# Reshaping a nanobody against a DUF374 protein

The target was a DUF374 domain-containing protein from Eubacteriales, possibly just one domain of it.

Target sequence: MENMAKACLCRLYYGYLRLLEKTVRLEVEMPDIWTKDMPDRGAVIGFWHEDSFLMNLLLRRLSEGRDIAVIVTSDGRGDYIENMIKRCNGKAIRVPDGCRSRDFLRNLIEEAGCPGKTLAAAMDGPLGPRRVPKTLGFYLAEKGKKNFIEVQAGYSRAVCLNWRWDHYRIPLPFTSIKISLKDCGITGDRNAVLPG

Starting nanobody, numbered sequentially along the chain: EVQLVESGGGLVQPGGSLRLSCAASGRTSSIQLVGWFRQAPGQEREFVALIFAIGGLTDYSDSAKGRFTISRDNAKNTVYLQMNSLKPEDTGVYFCAAVTTGYLKYDYWGQGTQVTVSS

Here is the predicted structure of the unmutated complex.
Amino acid sequence: MENMAKACLCRLYYGYLRLLEKTVRLEVEMPDIWTKDMPDRGAVIGFWHEDSFLMNLLLRRLSEGRDIAVIVTSDGRGDYIENMIKRCNGKAIRVPDGCRSRDFLRNLIEEAGCPGKTLAAAMDGPLGPRRVPKTLGFYLAEKGKKNFIEVQAGYSRAVCLNWRWDHYRIPLPFTSIKISLKDCGITGDRNAVLPG
Amino acid sequence: EVQLVESGGGLVQPGGSLRLSCAASGRTSSIQLVGWFRQAPGQEREFVALIFAIGGLTDYSDSAKGRFTISRDNAKNTVYLQMNSLKPEDTGVYFCAAVTTGYLKYDYWGQGTQVTVSS
Repeated sequence: MENMAKACLCRLYYGYLRLLEKTVRLEVEMPDIWTKDMPDRGAVIGFWHEDSFLMNLLLRRLSEGRDIAVIVTSDGRGDYIENMIKRCNGKAIRVPDGCRSRDFLRNLIEEAGCPGKTLAAAMDGPLGPRRVPKTLGFYLAEKGKKNFIEVQAGYSRAVCLNWRWDHYRIPLPFTSIKISLKDCGITGDRNAVLPG
Repeated sequence: EVQLVESGGGLVQPGGSLRLSCAASGRTSSIQLVGWFRQAPGQEREFVALIFAIGGLTDYSDSAKGRFTISRDNAKNTVYLQMNSLKPEDTGVYFCAAVTTGYLKYDYWGQGTQVTVSS
């Protein structure tokens, strides 16, 4: 029963994504660094969990000619999310159970250091609190010497699930969506770790 | 507000060991990572080691790898830096610092504890 309900919800979610792909007007405002340098350098992209639905649409646009991987949990939610990421021409990097492996952080740092590799993660994590950023994404950007790009989204019409911790936003068909990729920069690698 | 208090510093001979403690109080649930830094007289403060609050992921400077181990006791809200095989160049004031906002800015700092390695 529970697995059948999950499969049904997954198919409904994909169906709605396909409807949005055909009906939504998606405007993406990209910084100069993204268009001129990012294919060769890559970036770390942070998005708010409330915009996770939108990221499936955005990821398809951003993945053209780029190597983009999304950091996801290794539990059953991660399996669902990974399948959705793959449908959007993305790749998933699974976080080990409990995030206890020293090798996992070292591997992430190595991935962040690869030229042309872009990593994406929800800034406020899988559990929030909403709009409170987690430091892992910024740390990976610093160690990989990559710009941190924040995704900011505006929807002309959306359903906001305000009973959820993340105030999850689901665009309506035929809506206009404006996405700004804000370059949060890289300012001196060592200064990002030190005070001031 | 978060308060950090270092302890465990002292005088030790080369090759010796010390264990530093960083006790956190206040809004400790907001801490996302804790780092250790050190500063020798006339030098810039330098990174030594860090530990993430979730998952216990760690990272070390090149000078600390293999000799220092950072660890955490969540029940006591305390982060430890075990320093082995100490060298005179490890001498300095050791500070712990916390990131709470996520933007990889250490926004809370301890007062520091002196470590002196001398023959």

Every structure and binding verdict here came from a computed prediction, with nothing measured.

## The CDR2 side of the interface

The first mutant carried T58I in the nanobody's CDR2, where Thr58 only grazed the target's Arg102 and Leu105. With T58I in place, the target was predicted to be engaged about as well as by the parent, the best design so far. Ile58 rested against Arg102, but extra greasy surface here apparently counted for little, and the mutation was not kept.

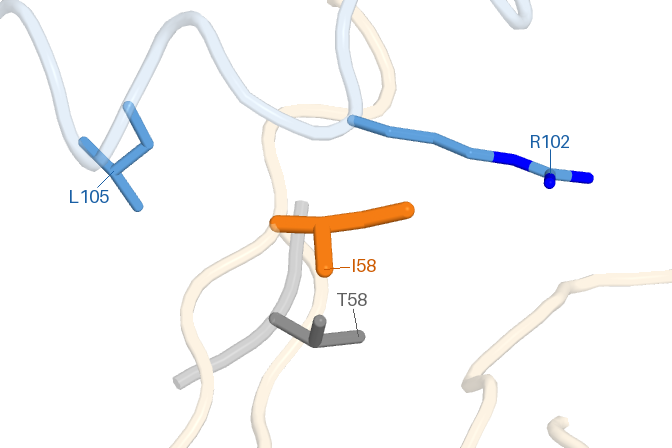
T58I beside the target's Arg102 and Leu105, with the old side chain in gray, the new one in orange and target residues in blue. Here and below, any dashes link polar atoms that lie close in one sampled model; the text goes by what most predictions agree on, which may be fewer bonds.

D59N changed the residue next door. Asp59 lay against the target's Tyr139, hydrogen-bonded to it and formed a salt bridge with Lys143. Owing to D59N, the modelled complex weakened sharply. The mutant had no reliable docking position. Asparagine has nearly the shape of aspartate without its charge, so the negative charge was probably what mattered. Asp59 stayed.

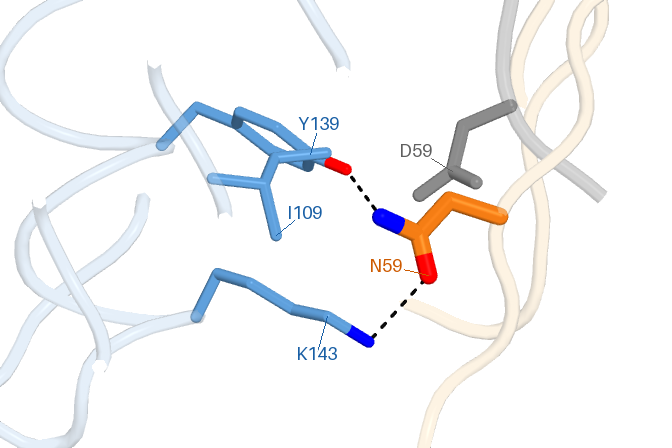
D59N with the target's Ile109, Tyr139 and Lys143.

F52R replaced a CDR2 ring that sat against the target's Thr135, Leu136 and Tyr139. The predicted outcome for engagement of the target was a loss, and the mutant could not be placed with confidence. This largely nonpolar stretch of helix probably offered little to repay the cost of burying a charged arginine.

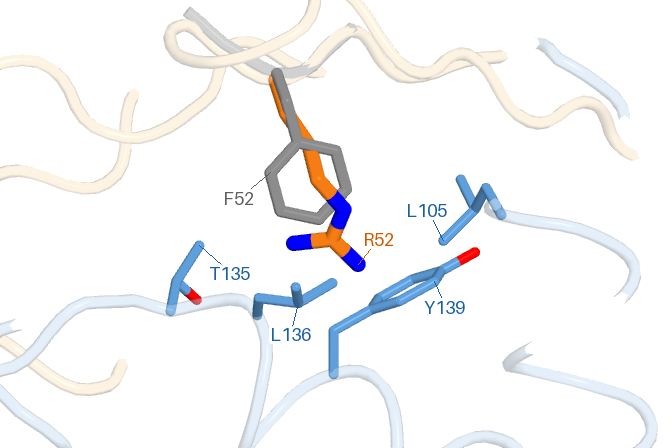
F52R laid onto the parent's pose, with the target's Leu105, Thr135, Leu136 and Tyr139.

The next mutant combined F52W, at that same helix contact, with Y106D in CDR3, where the binder's Tyr106 had no lasting contact with the target. Per the model, the pair probably impaired recognition severely, and no dependable pose emerged. Tryptophan may have been too bulky, or Tyr106 may have supported its own loop, but the two effects could not be separated.

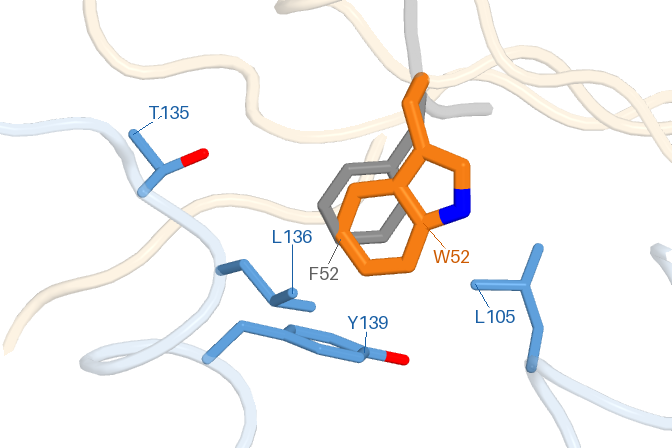
F52W with the target's Leu105, Thr135, Leu136 and Tyr139.

## Where CDR3 and CDR2 meet the target

T101L and G102L put two leucines into CDR3. Thr101 had brushed the target's Pro133, while the backbone of Gly102 hydrogen-bonded to Thr135. In predicted binding, this mutant fell far behind the parent. Its placement was uncertain. Glycine allows close approaches and backbone angles that leucine does not, which could explain the loss, although T101L may have contributed.

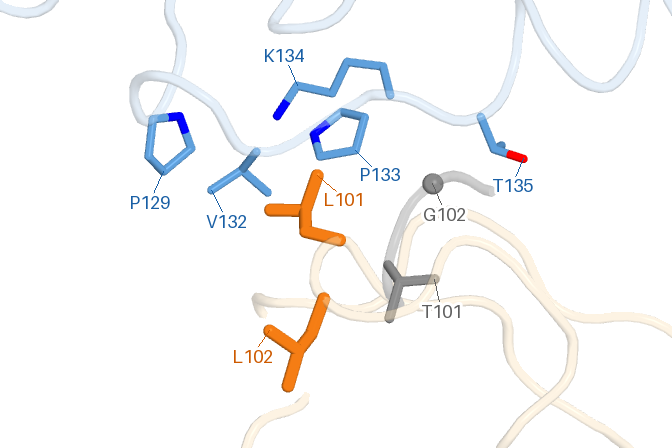
T101L and G102L laid onto the parent's pose, with the target's Pro129, Val132, Pro133, Lys134 and Thr135.

L50Q and D59L together altered two CDR2 residues touching the target's Tyr139. Leu50 leaned on it, and Asp59 supplied the hydrogen bond along with the salt bridge to Lys143. The computed binding verdict: much worsened. No convincing complex formed. The pair made a greasy contact polar and a charged contact greasy, so either could have been at fault. The original design remained the parent.

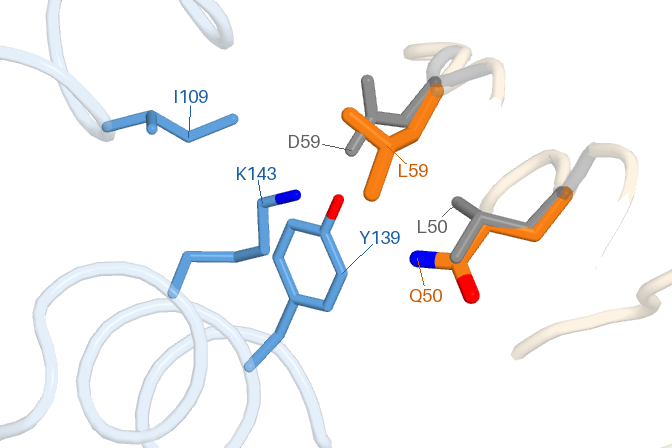
L50Q and D59L laid onto the parent's pose, with the target's Ile109, Tyr139 and Lys143.

I54Q changed a CDR2 isoleucine that had no steady partner on the target. With I54Q in place, the target was predicted to be engaged better than by the parent. Gln54 only skimmed the target's Pro126 and Lys134, while the binder's Leu57 gained a contact with Phe104. A polar side chain may have suited this fringe position and let the loop settle, though such light contacts explained little. This mutant became the parent.

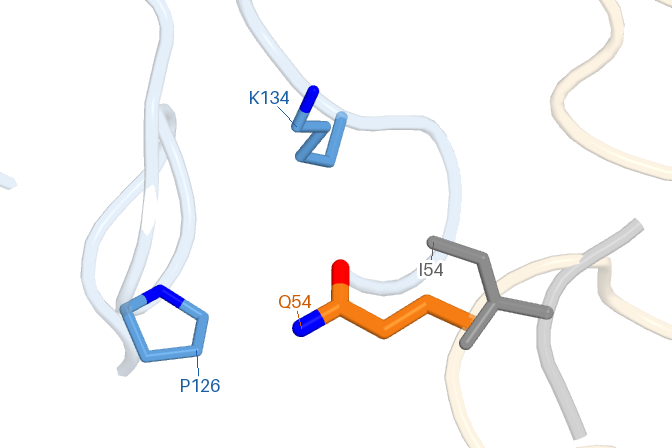
I54Q with the target's Pro126 and Lys134.

V99T swapped a methyl group for a hydroxyl in CDR3, where Val99 lightly touched the target's Thr135. Owing to V99T, the predicted complex weakened. Thr99 made the same faint contact, but the binder's Gly102 lost its backbone hydrogen bond to Thr135. Valine may have helped hold the loop in shape, and it was retained.

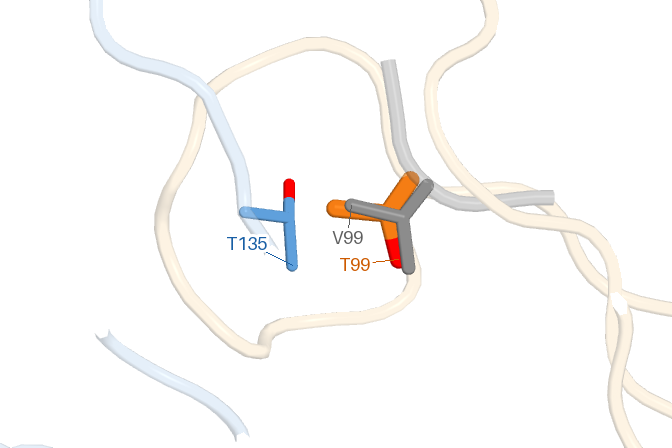
V99T with the target's Thr135.

K105Y replaced a CDR3 lysine that made no persistent contact with the target. The predicted outcome for engagement was a large loss, with no trustworthy pose. The parent's contacts did not explain this. An effect on the loop's conformation was one possibility, and a residue without a partner was evidently not always free to change.

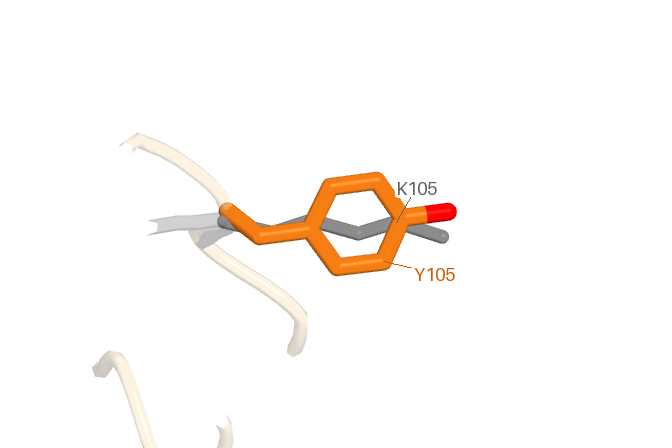
K105Y laid onto the parent's pose, with no target residue near enough to be drawn.

V99T then returned alongside F52L. In this parent, Phe52 touched the target's Leu105, Thr135, Leu136 and Tyr139, and Val99 grazed Thr135. Per the model, the pair probably left recognition intact. Leu52 kept Thr135 and Leu136, and Thr99 still grazed Thr135. Elsewhere, the binder's Gln54 reached Leu136, while its Tyr103 met Pro133 and hydrogen-bonded to the backbone of Pro195. Since V99T alone had been a loss, leucine seemed to compensate, perhaps by letting its neighbours move closer. The parent was unchanged.

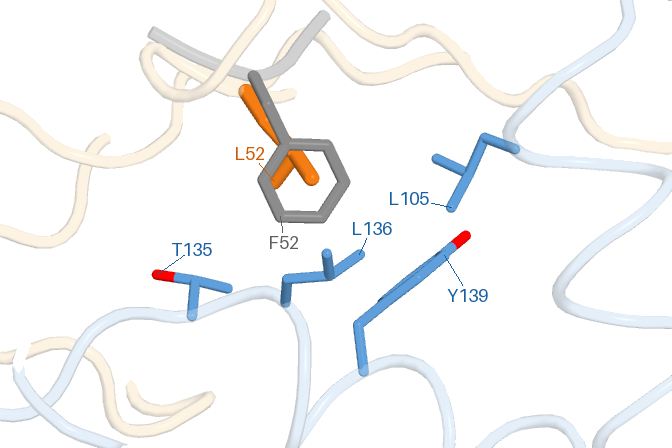
F52L with the target's Leu105, Thr135, Leu136 and Tyr139.

F52E and G102I came next, altering the ring on that same target patch and the glycine whose backbone bonded to Thr135. Predicted binding to the target dropped far below the parent's, and the model found no settled arrangement. A charge at 52 and bulk at 102 both echoed earlier losses, but neither could be singled out here.

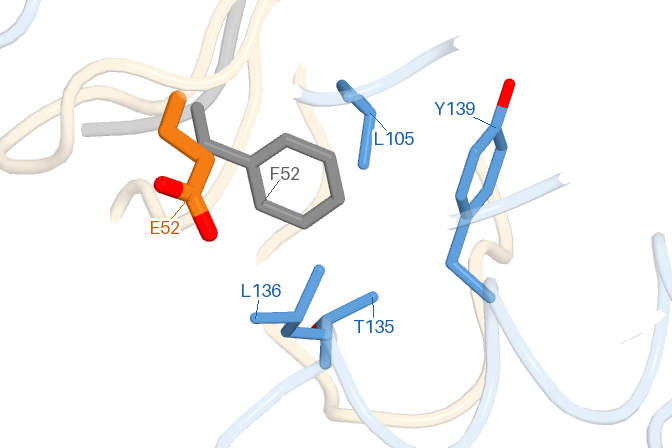
F52E laid onto the parent's pose, with the target's Leu105, Thr135, Leu136 and Tyr139.

## Binder positions 104, 52 and 55

L104Y enlarged a CDR3 leucine that lay against the target's Tyr139 and Glu142. The computed binding verdict: much worsened. The mutant lacked a credible pose. A long, rigid ring was probably more than the space beside this helix could accept, and the mutation was dropped.

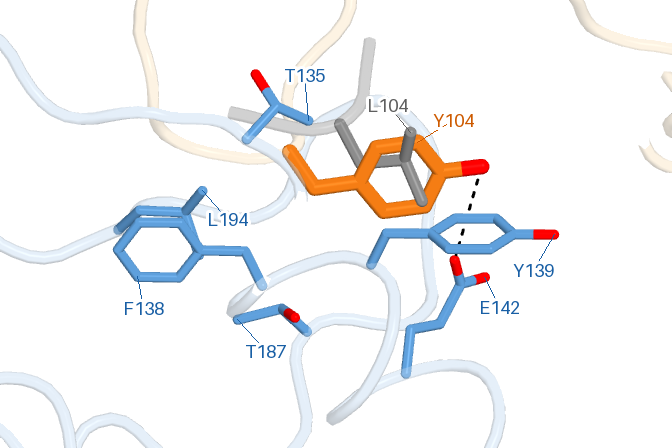
L104Y with the target's Thr135, Phe138, Tyr139, Glu142, Thr187 and Leu194.

F52L reappeared, this time with G55A in CDR2. Phe52 had spanned the target's Leu105, Thr135, Leu136 and Tyr139, and Gly55 had just reached Gly98 and Cys99. With both mutations in place, the target was predicted to be engaged better than by the parent. Leu52 sat against Thr135, Ala55 extended its light touch to Val95 and Pro96, and the binder's Gln54 again gained Leu136. A smaller side chain at 52 and a stiffer loop at 55 may both have helped, but neither was tested alone. Both went into the new parent.

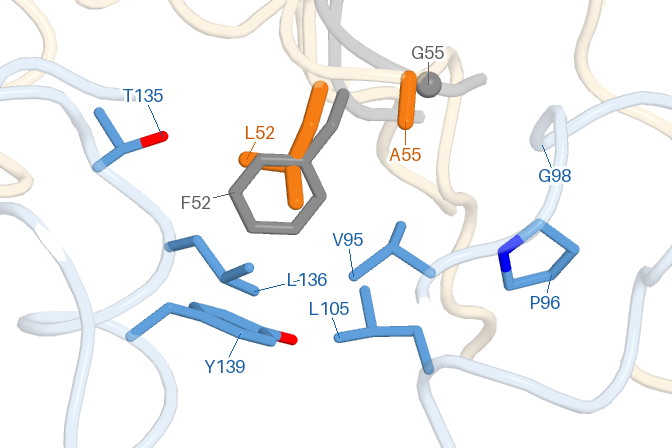
F52L and G55A with the target's Val95, Pro96, Gly98, Leu105, Thr135, Leu136 and Tyr139.

L104K put a positive charge where Leu104 now contacted the target's Phe138, Tyr139 and Glu142. Owing to L104K, the modelled complex weakened. Lys104 held no steady contact, even with Glu142 nearby, although the binder's Gln54 picked up Lys134. The long, flexible lysine apparently gave up leucine's close fit without earning a salt bridge, and it was not kept.

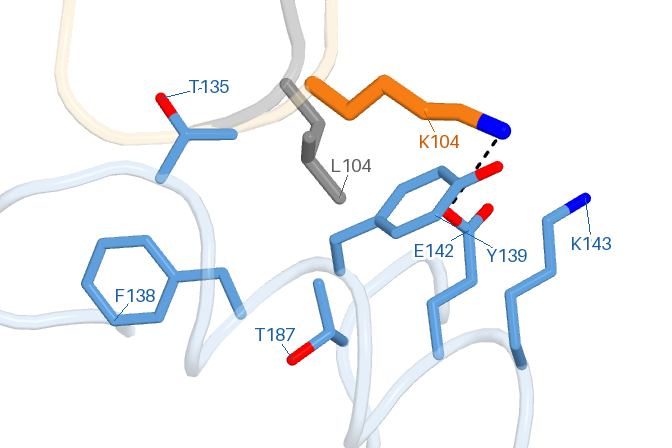
L104K with the target's Thr135, Phe138, Tyr139, Glu142, Lys143 and Thr187.

L104T replaced the same leucine, with its contacts to Phe138, Tyr139 and Glu142, by a shorter, branched residue. The predicted outcome for engagement was an improvement. Thr104 kept those contacts and added a hydrogen bond to the target's Glu142, while the backbone of the binder's Tyr103 gained one to Thr135. Unlike tyrosine or lysine, threonine seemed compact enough to fit while offering a polar group at the right distance. This mutant became the parent.

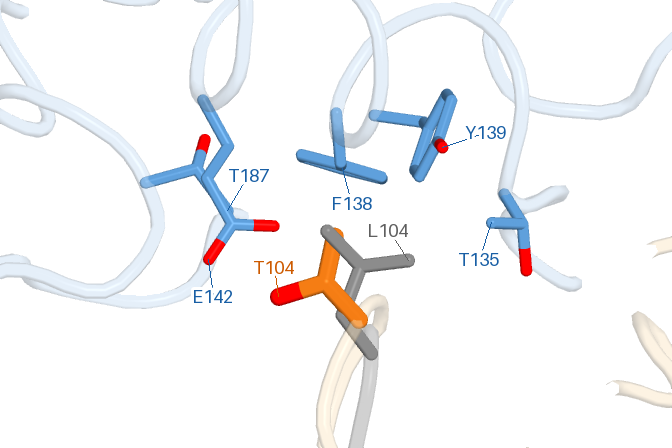
L104T with the target's Thr135, Phe138, Tyr139, Glu142 and Thr187.

## Across the three CDRs

T58Y was paired with D59N. Thr58 still grazed the target's Arg102 and Leu105, but Asp59 now formed its salt bridge with Arg106. Per the model, the pair probably impaired recognition badly, and the docking became unreliable. D59N alone had been costly in the starting design, so the missing charge was a plausible cause, leaving the effect of Tyr58 unknown.

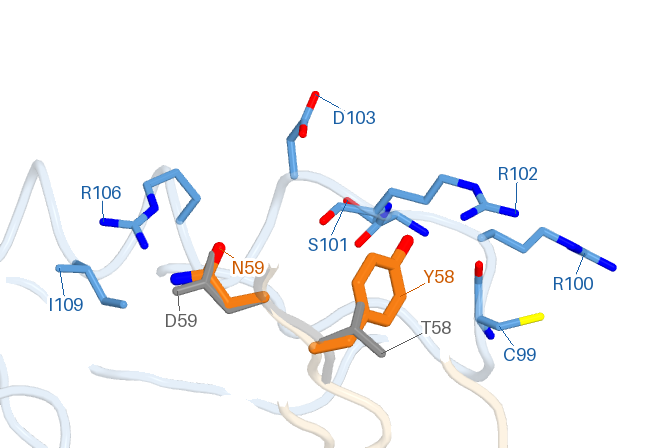
T58Y and D59N laid onto the parent's pose, with the target's Cys99, Arg100, Ser101, Arg102, Asp103, Arg106 and Ile109.

Y103N removed a CDR3 ring that nestled against the target's Pro133, Phe138 and Leu194, at a position whose backbone bonded to Thr135. In predicted binding, the mutant fell far short of the parent. Asn103 had no lasting contact, and Gln32 in the binder's CDR1 lost its hydrogen bonds to Pro133 and Thr135. A new salt bridge from the binder's Asp62 to Arg106 did not make up for this. The ring probably anchored CDR3 and helped keep CDR1 in place.

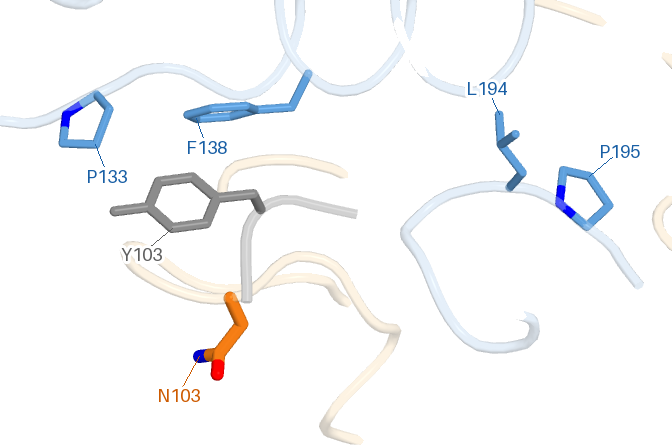
Y103N with the target's Pro133, Phe138, Leu194 and Pro195.

L33I and L52T introduced side chains that branch close to the backbone. Leu33 in CDR1 had skimmed the target's Thr135 and Tyr139, and Leu52 now rested on Leu136. The computed binding verdict: much worsened. No pose could be assigned with confidence. Threonine may have been too short and polar for Leu136, or isoleucine may have disturbed CDR1. Neither was kept.

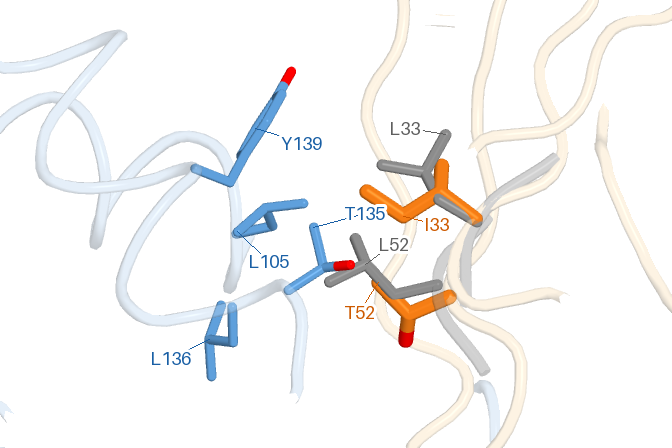
L33I and L52T laid onto the parent's pose, with the target's Leu105, Thr135, Leu136 and Tyr139.

## What the target's surface asks for

The best design carried F52L, I54Q, G55A and L104T. It was predicted to bind far better than the starting nanobody, with moderate confidence in the modelled interface.

Final sequence: EVQLVESGGGLVQPGGSLRLSCAASGRTSSIQLVGWFRQAPGQEREFVALILAQAGLTDYSDSAKGRFTISRDNAKNTVYLQMNSLKPEDTGVYFCAAVTTGYTKYDYWGQGTQVTVSS

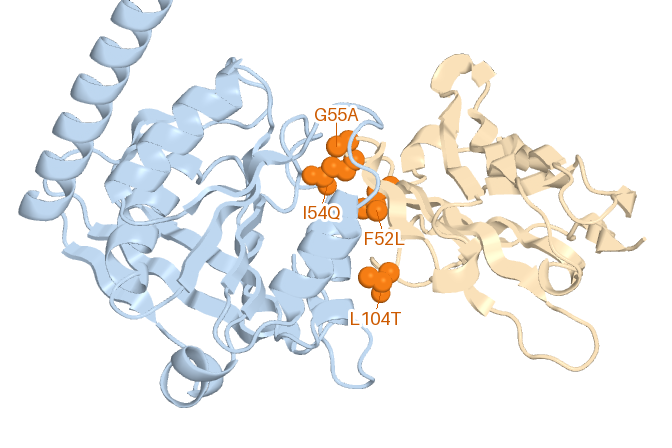
The whole final complex, with the target in pale blue, the binder in pale orange and side chains that differ from the start as orange spheres.

The predictions favored a close fit along the target helix running from Thr135 to Glu142. At binder position 103, that meant a tyrosine ring against Pro133, Phe138 and Leu194. At 104, it meant a compact threonine that could touch Phe138 and Tyr139 while hydrogen-bonding to Glu142. The binder's Gln32, never mutated, added hydrogen bonds to Pro133 and Thr135.

In CDR2, the favored design placed leucines at 50, 52 and 57, meeting the target's Tyr139, Leu136 and the Val95, Phe104 and Leu105 patch, respectively. Glutamine was preferred to isoleucine at 54, and alanine at 55 came with Leu52. Position 59 appeared to need its negative charge, finally paired with the target's Arg106. The binder's framework also contributed, through untested contacts from Lys65 to Asp103 and Thr69 to Arg102.

The predictions argued against neutralizing Asp59, placing a charge at 52, trading Tyr103 for a small polar residue, or putting a long or bulky side chain at 104. Bulk at 102 also looked risky, though it was only tried alongside other mutations. Finally, they favored leaving the binder's Val99 and Lys105 alone, even though these hardly met the target, if at all.